# A nanobody on the helices of hemerythrin

The starting design was a 117-residue nanobody modelled against a helical face of a Clostridiaceae hemerythrin.

Target: MIKWDEKFSCGIEVFDKQHQKLFEMIQQLHEEILKHKDNLYDNYDTINSIIAELKGYTLEHFKEEEEKMRQYGYSELLHHRVEHKKFIDKVQQLTKKDIDVDQIGITIEIVDFIASWIGNHILKTDMKYSEFLRQQGVQ

Starting nanobody: QVQLVESGGGLVQAGDSLRLSCAASGRTDDIYKMGWFRQAPGKERERVASIYSALESTDYADSVKGRFTISRDNAKRTLYLQMNTLKPEDTAVYYCAAADLDLVTYWGQGTQVTVSS

Co-folded model of the target and the binder:
């Protein structure tokens, strides 16, 4: 199970806290899926509500990252916006799959995709902009 | 680009075991899901087992639960399918598949498994 580790720390306190919260929400969602795996269909609204909350928090996190990039003139801001939009679009594609065919498998895939994408994005993309922001004095 | 190469297929008798391997190469860092599929003659391709990177979870088709085990060796970039208590109904071409974070699916060329009664 992916979880917060110091390798994900970008050195910007507000973003480290937001990234920690994202991993916490992913862990909670995975635990809810496992807890209800035998009757997942009956808990669909609860699971979907948690997925929507994670998506909403992720969107607010992206907005804060992009605002800091804009405020300090980070040259790759447009690229980050494109990456953030691609993530949202792909989550939408996954949520449109026919859940009646493989309800547990599709739900697990959505959570795993979100977790994998966020972890990869932090390590490969967010570290670069965070280094730039730290050089500008952002903490 | 991700390349997948399966191995380990063959002809066995009912009740036997086989272990399939899938070697992954190329840009594998963005793979979030891997799995095994199979296609018997005249039938649609069906999912056999899936393994998820971040959650470290596995999922199986009902027809193989308790008999098949999917596993992965990240250091070797290799996916495995341990198939125990094989039945004639397991006869198929078995395909390795991987999905990346752009939702692109990559397929191997397949390996034949034939189970005689």
């Amino acid at each position: 199970m992916i979880k917060w580790d110091e390798k994900f720390s970008c050195g910007i306190e507000v973003f480290d806290k937001q990234h920690q919260k994202l991993f916490e929400m992913i862990q909670q969602l995975h635990e809810e899926i496992l807890k209800h795996k035998d009757n997942l269909y009956d808990n669909y609204d609860t699971i979907n509500s948690i997925i929507a909350e994670l998506k909403g928090y992720t969107l607010e996190h992206f907005k804060e990252e992009e605002e800091k990039m804009r405020q300090y003139g980070y040259s790759e801001l447009l690229h980050h916006r494109v990456e953030h939009k691609k993530f949202i679009d792909k989550v939408q594609q996954l949520t449109k799959k026919d859940i009646d065919v493989d309800q547990i498998g599709i739900t697990i895939e959505i959570v795993d995709f979100i977790a994998s994408w966020i972890g990869n994005h932090i390590l490969k993309t967010d570290m670069k902009y965070s280094e730039f922001l730290r050089q500008q004095g952002v903490q | 680009q991700v390349q997948l190469v399966e191995s380990g297929g063959g002809l066995v008798q009912a009740g036997d075991s086989l272990r399939l391997s899938c070697a992954a190469s190329g840009r594998t860092d963005d793979i979030y899901k891997m799995g095994w599929f199979r296609q018997a003659p005249g039938k649609e391709r069906e999912r056999v087992a899936s393994i998820y990177s971040a959650l470290e979870s596995t999922d199986y088709a009902d027809s193989v639960k308790g008999r098949f085990t999917i596993s992965r060796d990240n250091a070797k970039r290799t996916l495995y399918l341990q198939m125990n208590t094989l039945k004639p109904e397991d006869t198929a071409v078995y395909y390795c598949a991987a999905a990346d974070l752009d939702l692109v699916t990559y397929w191997g060329q397949g390996t034949q498994v034939t189970v005689s009664s």

Residues are numbered sequentially along each chain, not by an antibody scheme. Every structure and effect on binding here was computed, so each is a plausible guess rather than a measurement.

All three binding loops touched the target. In CDR1, Asp29 and Asp30 paired with target Lys124, while Tyr32 and Lys33 met target Glu109. CDR2 lay between the target's N-terminus and the helix bearing Asp112, and CDR3 placed Leu101 and Leu103 against target Phe113. Each mutant was made from the best design so far, the working design, and compared with it. Swapped residues always belong to the binder.

## The loops along the Asp112 helix

The mutant combining Tyr32 to Leu, Tyr52 to Asn, Ser53 to Lys and Asp102 to Glu was predicted to bind less tightly than the start. The pose shifted. Both tyrosines had packed on target Glu109, but Leu32 slid toward target Trp117 and Asn52 hydrogen-bonded to target Ser116. Lys53 found no steady partner, while Glu102 paired with target Lys86. Losing both rings may have loosened the fit, though no swap was isolated.

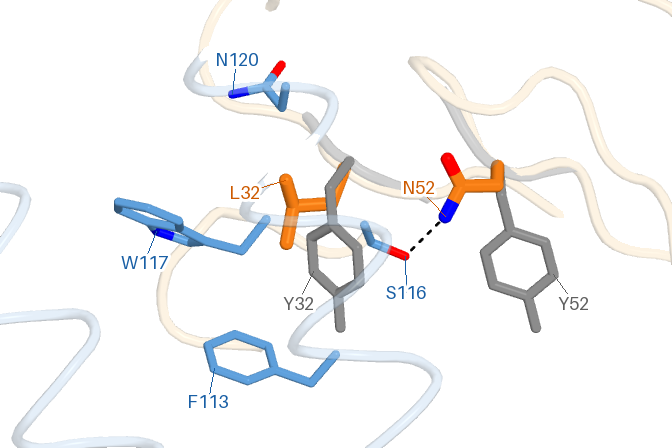
Tyr32 to Leu and Tyr52 to Asn near target Phe113, Ser116 and Trp117, with the old binder laid onto the new pose (old side chains gray, new orange, target blue). The close-ups each come from a single predicted structure, whose polar contacts are dashed; only those that persist from model to model count as bonds in the text.

The mutant with Tyr32 to Trp, Ser53 to Gly, Leu55 to Tyr and Asp59 to Leu won on predicted affinity and became the working design. Trp32 traded a hydrogen bond to target Glu109 for packing that extended to Asp112. Tyr55 reached target Ile2, Ile26 and Ala115, while position 53 still made little contact. Asp59 had sat near the like-charged target Asp102, whereas Leu59 packed on target Gly105 and Ile108. Replacing repulsion with nonpolar contact plausibly helped, but the credit belonged to the set.

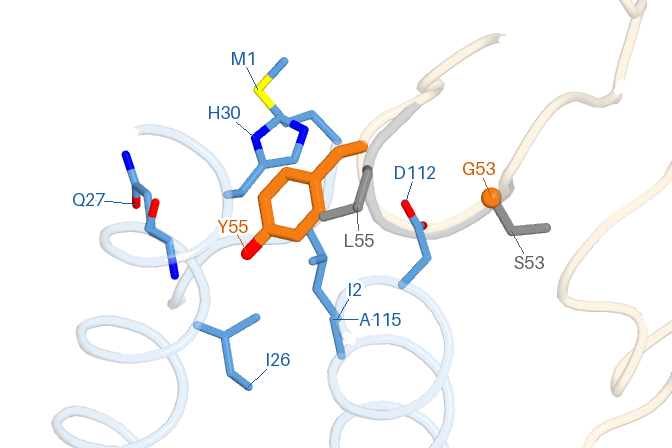
Leu55 to Tyr and Ser53 to Gly, with target Met1, Ile2, Ile26, His30, Asp112 and Ala115.

Predicted binding after Lys33 to Ala and Tyr55 to Phe was about the same, so neither was kept. Phe55 preserved the tyrosine's contacts, suggesting the hydroxyl added little. Ala33 lost a salt bridge to target Glu109 but also escaped the like charge of target Lys97, and those effects may have cancelled.

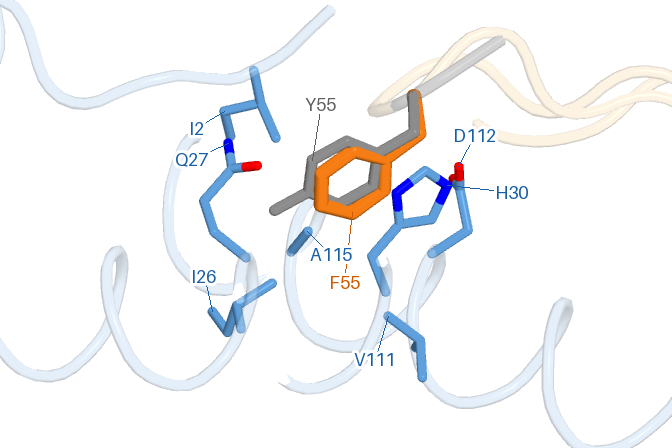
Tyr55 to Phe among target Ile2, Ile26, His30, Asp112 and Ala115.

With Asp30 to Glu, Tyr55 to Ser, Leu101 to Ala and Leu103 to Gly in place, the binder was predicted to fall far short of the working design. It adopted a different pose, with Ser55 hydrogen-bonded to target Lys21 and Glu53. Position 30 left target Lys124, and CDR3 left target Phe113. Shrinking three large side chains at once probably removed too much packing to hold the original site.

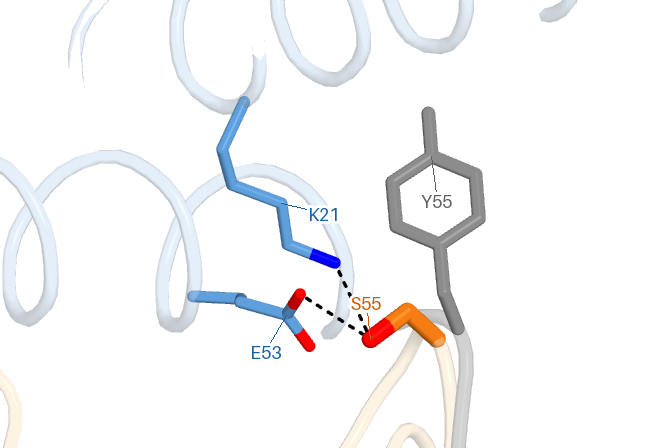
Tyr55 to Ser beside target Lys21 and Glu53, with the old binder laid onto the new pose.

Together, Lys33 to Tyr and Ala54 to Glu strongly disfavored binding in the model, which could not place the binder reliably. Lys33 had paired with target Glu109, and Ala54 had nestled against target Ile2 and Asp112, hydrogen-bonding to both through its backbone. A glutamate there might crowd the site and repel Asp112, though the tyrosine could also have contributed.

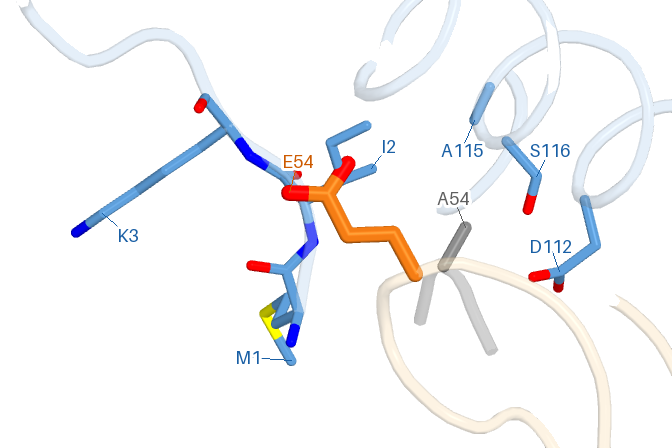
Ala54 to Glu laid onto the earlier design's pose, near target Ile2, Asp112, Ala115 and Ser116.

## CDR2 beside target His30

The Ser57 to Thr mutant was predicted to bind about as tightly as the working design and was set aside. Serine had only grazed the target, whereas threonine hydrogen-bonded to target His30 and packed on Ile108. Those added contacts brought no clear gain.

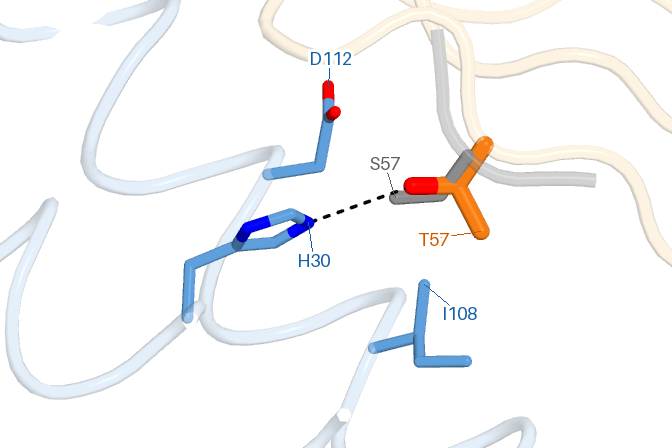
Ser57 to Thr, with target His30, Ile108 and Asp112.

Against the working design, Tyr55 to Asn lost heavily on predicted affinity. No dependable pose emerged. The tyrosine had occupied a largely nonpolar pocket lined by target Met1, Ile2, Ile26, His30 and Ala115. A small polar amide would probably fill it poorly and shed water without compensation.

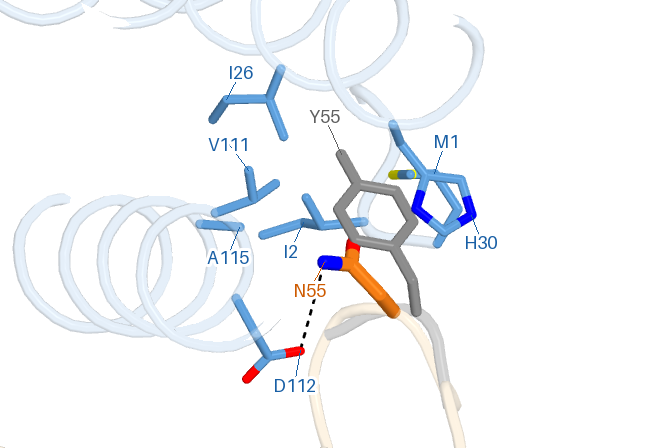
Tyr55 to Asn, with target Met1, Ile2, Ile26, His30 and Ala115.

Binding after Tyr55 to Leu was predicted to be stronger, and this return to the starting residue was carried forward. Leucine gave up target Ile2, Ile26 and Ala115 but packed on Val111 and Asp112. Next door, binder Ala54 regained target Ala115 and Ser116, and binder Glu56 again hydrogen-bonded to the backbone of target Met1. The smaller side chain seemingly let the loop seat better, which suggests that the earlier four-swap gain came despite Tyr55.

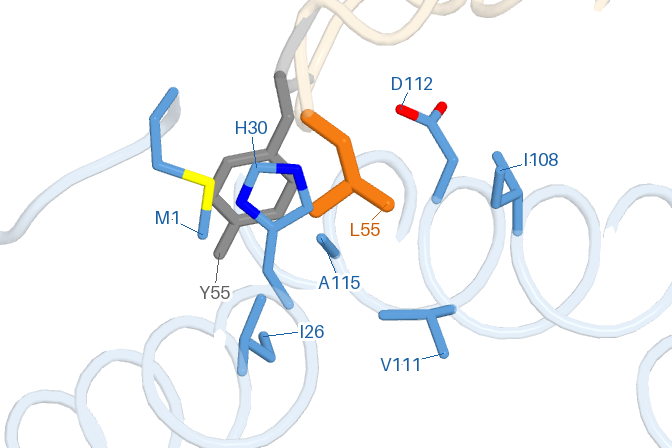
Tyr55 to Leu among target Met1, His30, Val111, Asp112 and Ala115.

## The aromatic patch around target Phe113

With Tyr52 to Leu, Leu55 to Thr, Leu101 to Phe and Asp102 to Ala in place, the binder appeared in the model to underperform the working design. Leu52 and Phe101 kept their predecessors' partners, and Ala102 made a backbone hydrogen bond to target Lys90. Thr55 added a hydrogen bond to target Asp112 but lost Val111. Poorer nonpolar packing at 55 was one possible cause among several.

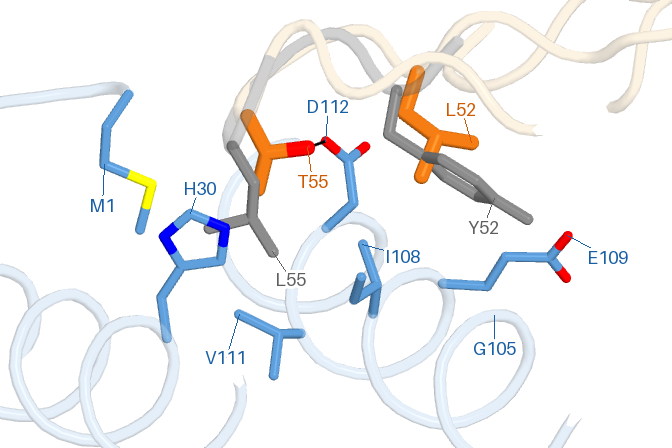
Leu55 to Thr and Tyr52 to Leu, with target His30, Ile108, Glu109, Val111 and Asp112.

The pairing of Trp32 to Lys with Asp102 to Trp was predicted to disfavor binding severely. The model settled on no trustworthy pose. Trp32 had covered target Glu109, Asp112 and Phe113, and although lysine might suit those acids, it lacks a broad ring for packing. Binder Asp102 had only brushed target Lys90, yet added bulk there could also have been responsible.

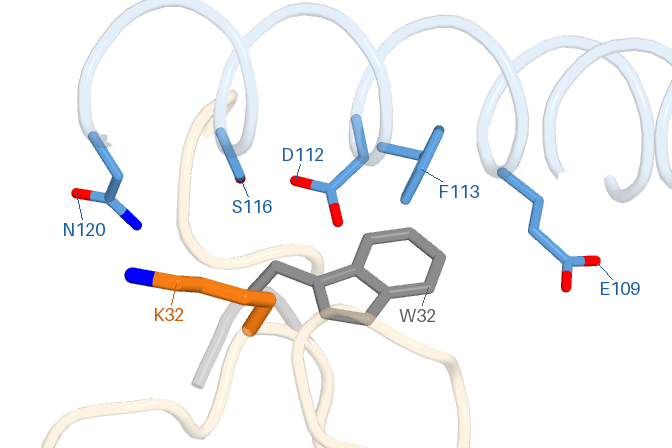
Trp32 to Lys, with target Glu109, Asp112 and Phe113.

The Leu103 to Pro mutant was predicted to bind less tightly than the working design. Leucine had spanned target Lys90, Gln93, Leu94 and Phe113, while proline touched only Lys90. Its short ring, which also constrains the backbone, apparently could not reach the nonpolar patch, and a new salt bridge from binder Asp102 to target Lys86 did not compensate.

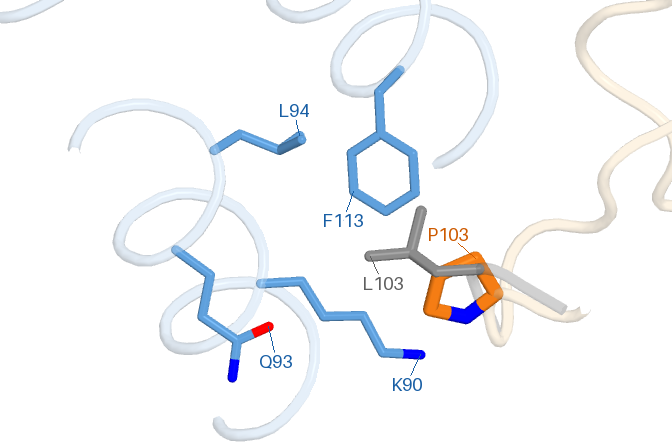
Leu103 to Pro, with target Lys90, Gln93, Leu94 and Phe113.

## The CDR2 pocket and its rim

The mutant with Gly53 to Leu and Ser57 to Ile won on predicted affinity and became the working design. Leu53, like glycine, hardly touched target Asp112. Ser57, which by now hydrogen-bonded to target His30 and packed on Ile108, gave way to an isoleucine packing on both and on target Leu34. Binder Leu55 also gained a backbone hydrogen bond to target His30. Wider nonpolar contact at 57 is an appealing explanation, but the swaps were not separated.

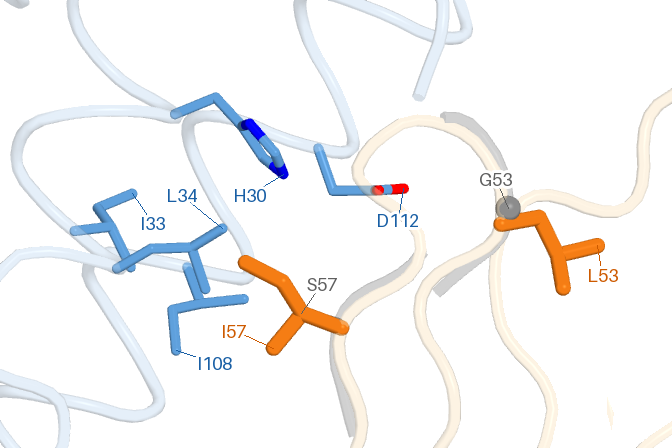
Ser57 to Ile and Gly53 to Leu, with target His30, Leu34, Ile108 and Asp112.

Predicted binding after Leu55 to Ile, Leu101 to Val, Asp102 to Glu and Leu103 to Phe was far weaker. Ile55 packed on target Met1 instead of His30. Val101 kept target Phe113 but lost Ser116, Trp117 and Asn120. Phe103 retained the leucine's partners, and Glu102 paired with target Lys90. The shorter reach at 101 and altered branching at 55 were both plausible causes.

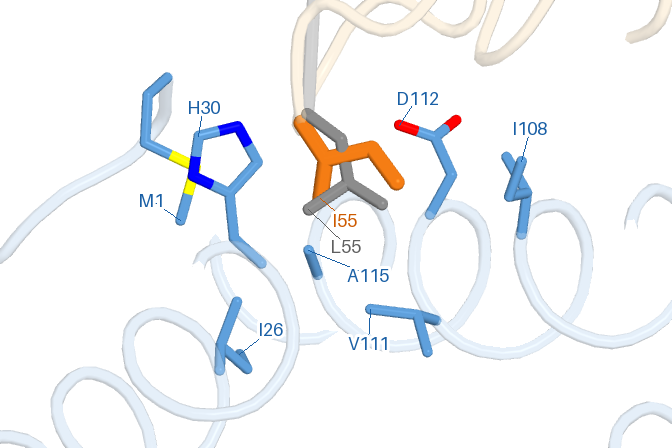
Leu55 to Ile among target Met1, His30, Val111 and Asp112.

With Leu55 to Trp in place, the binder was predicted to trail the working design badly. Tryptophan reached target Ile26 and Ala115 and hydrogen-bonded to the backbone of Ile2, but position 55 lost its backbone bonds to target His30 and Asp112. Binder Ala54 and Glu56 lost contacts too, as though the bulky ring had pried the loop outward.

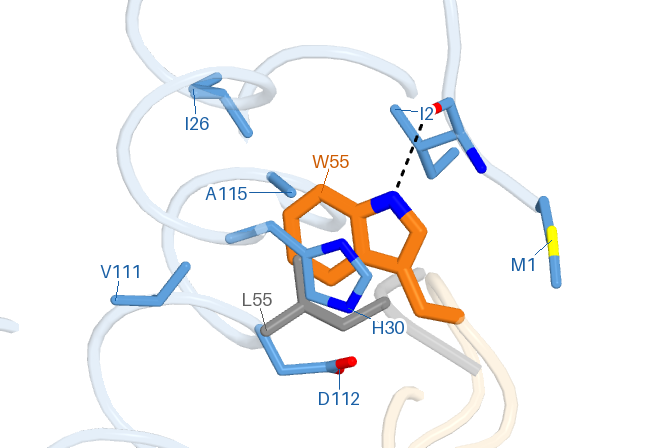
Leu55 to Trp, with target Ile2, Ile26, His30, Asp112 and Ala115.

Leu55 to Glu strongly disfavored binding in the model. Glutamate kept the leucine's packing partners and hydrogen-bonded to target His30, but brought its charge close to target Asp112. Repulsion and the cost of burying a carboxylate probably outweighed that bond.

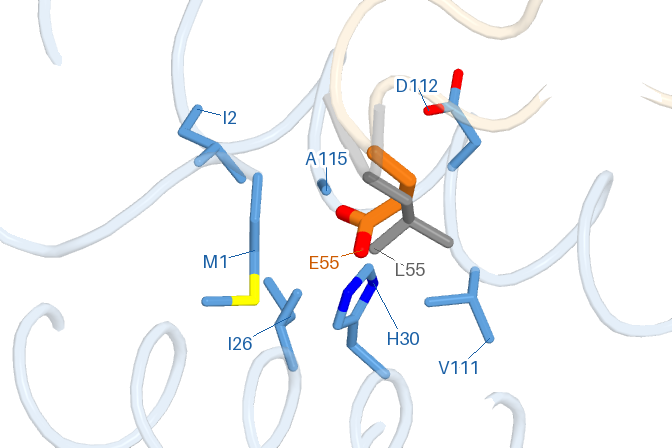
Leu55 to Glu, with target His30, Val111 and Asp112.

## The whole interface

The best design carried Tyr32 to Trp, Ser53 to Leu, Ser57 to Ile and Asp59 to Leu. It had a confidently modelled interface and was predicted to bind far better than the start.

Final nanobody: QVQLVESGGGLVQAGDSLRLSCAASGRTDDIWKMGWFRQAPGKERERVASIYLALEITLYADSVKGRFTISRDNAKRTLYLQMNTLKPEDTAVYYCAAADLDLVTYWGQGTQVTVSS

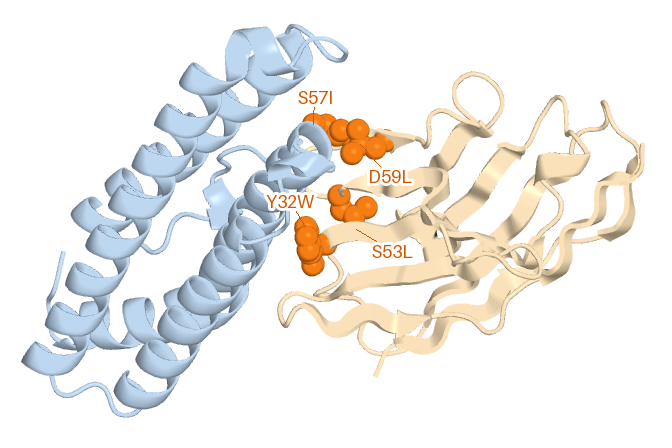
The final complex, with the target pale blue, the binder pale orange and side chains that differ from the start as orange spheres.

The predictions favored nonpolar side chains of well-matched size. The clearest case was binder position 55, where leucine packed on target His30, Val111 and Asp112 beside a small Ala54, with both backbones hydrogen-bonded to Asp112. Leu103 and, less certainly, Leu101 supplied the reach to cover the target's Phe113 patch. Trp32 over that patch and Ile57 and Leu59 against target Ile108 were favored as parts of combinations. Binder Tyr52 remained on the central helix, and Asp29 and Asp30 paired with target Lys124 at the edge.

The predictions argued against small polar, acidic or oversized residues at 55, against shortening the CDR3 leucines, and against adding a hydrogen bond or salt bridge at the expense of close packing.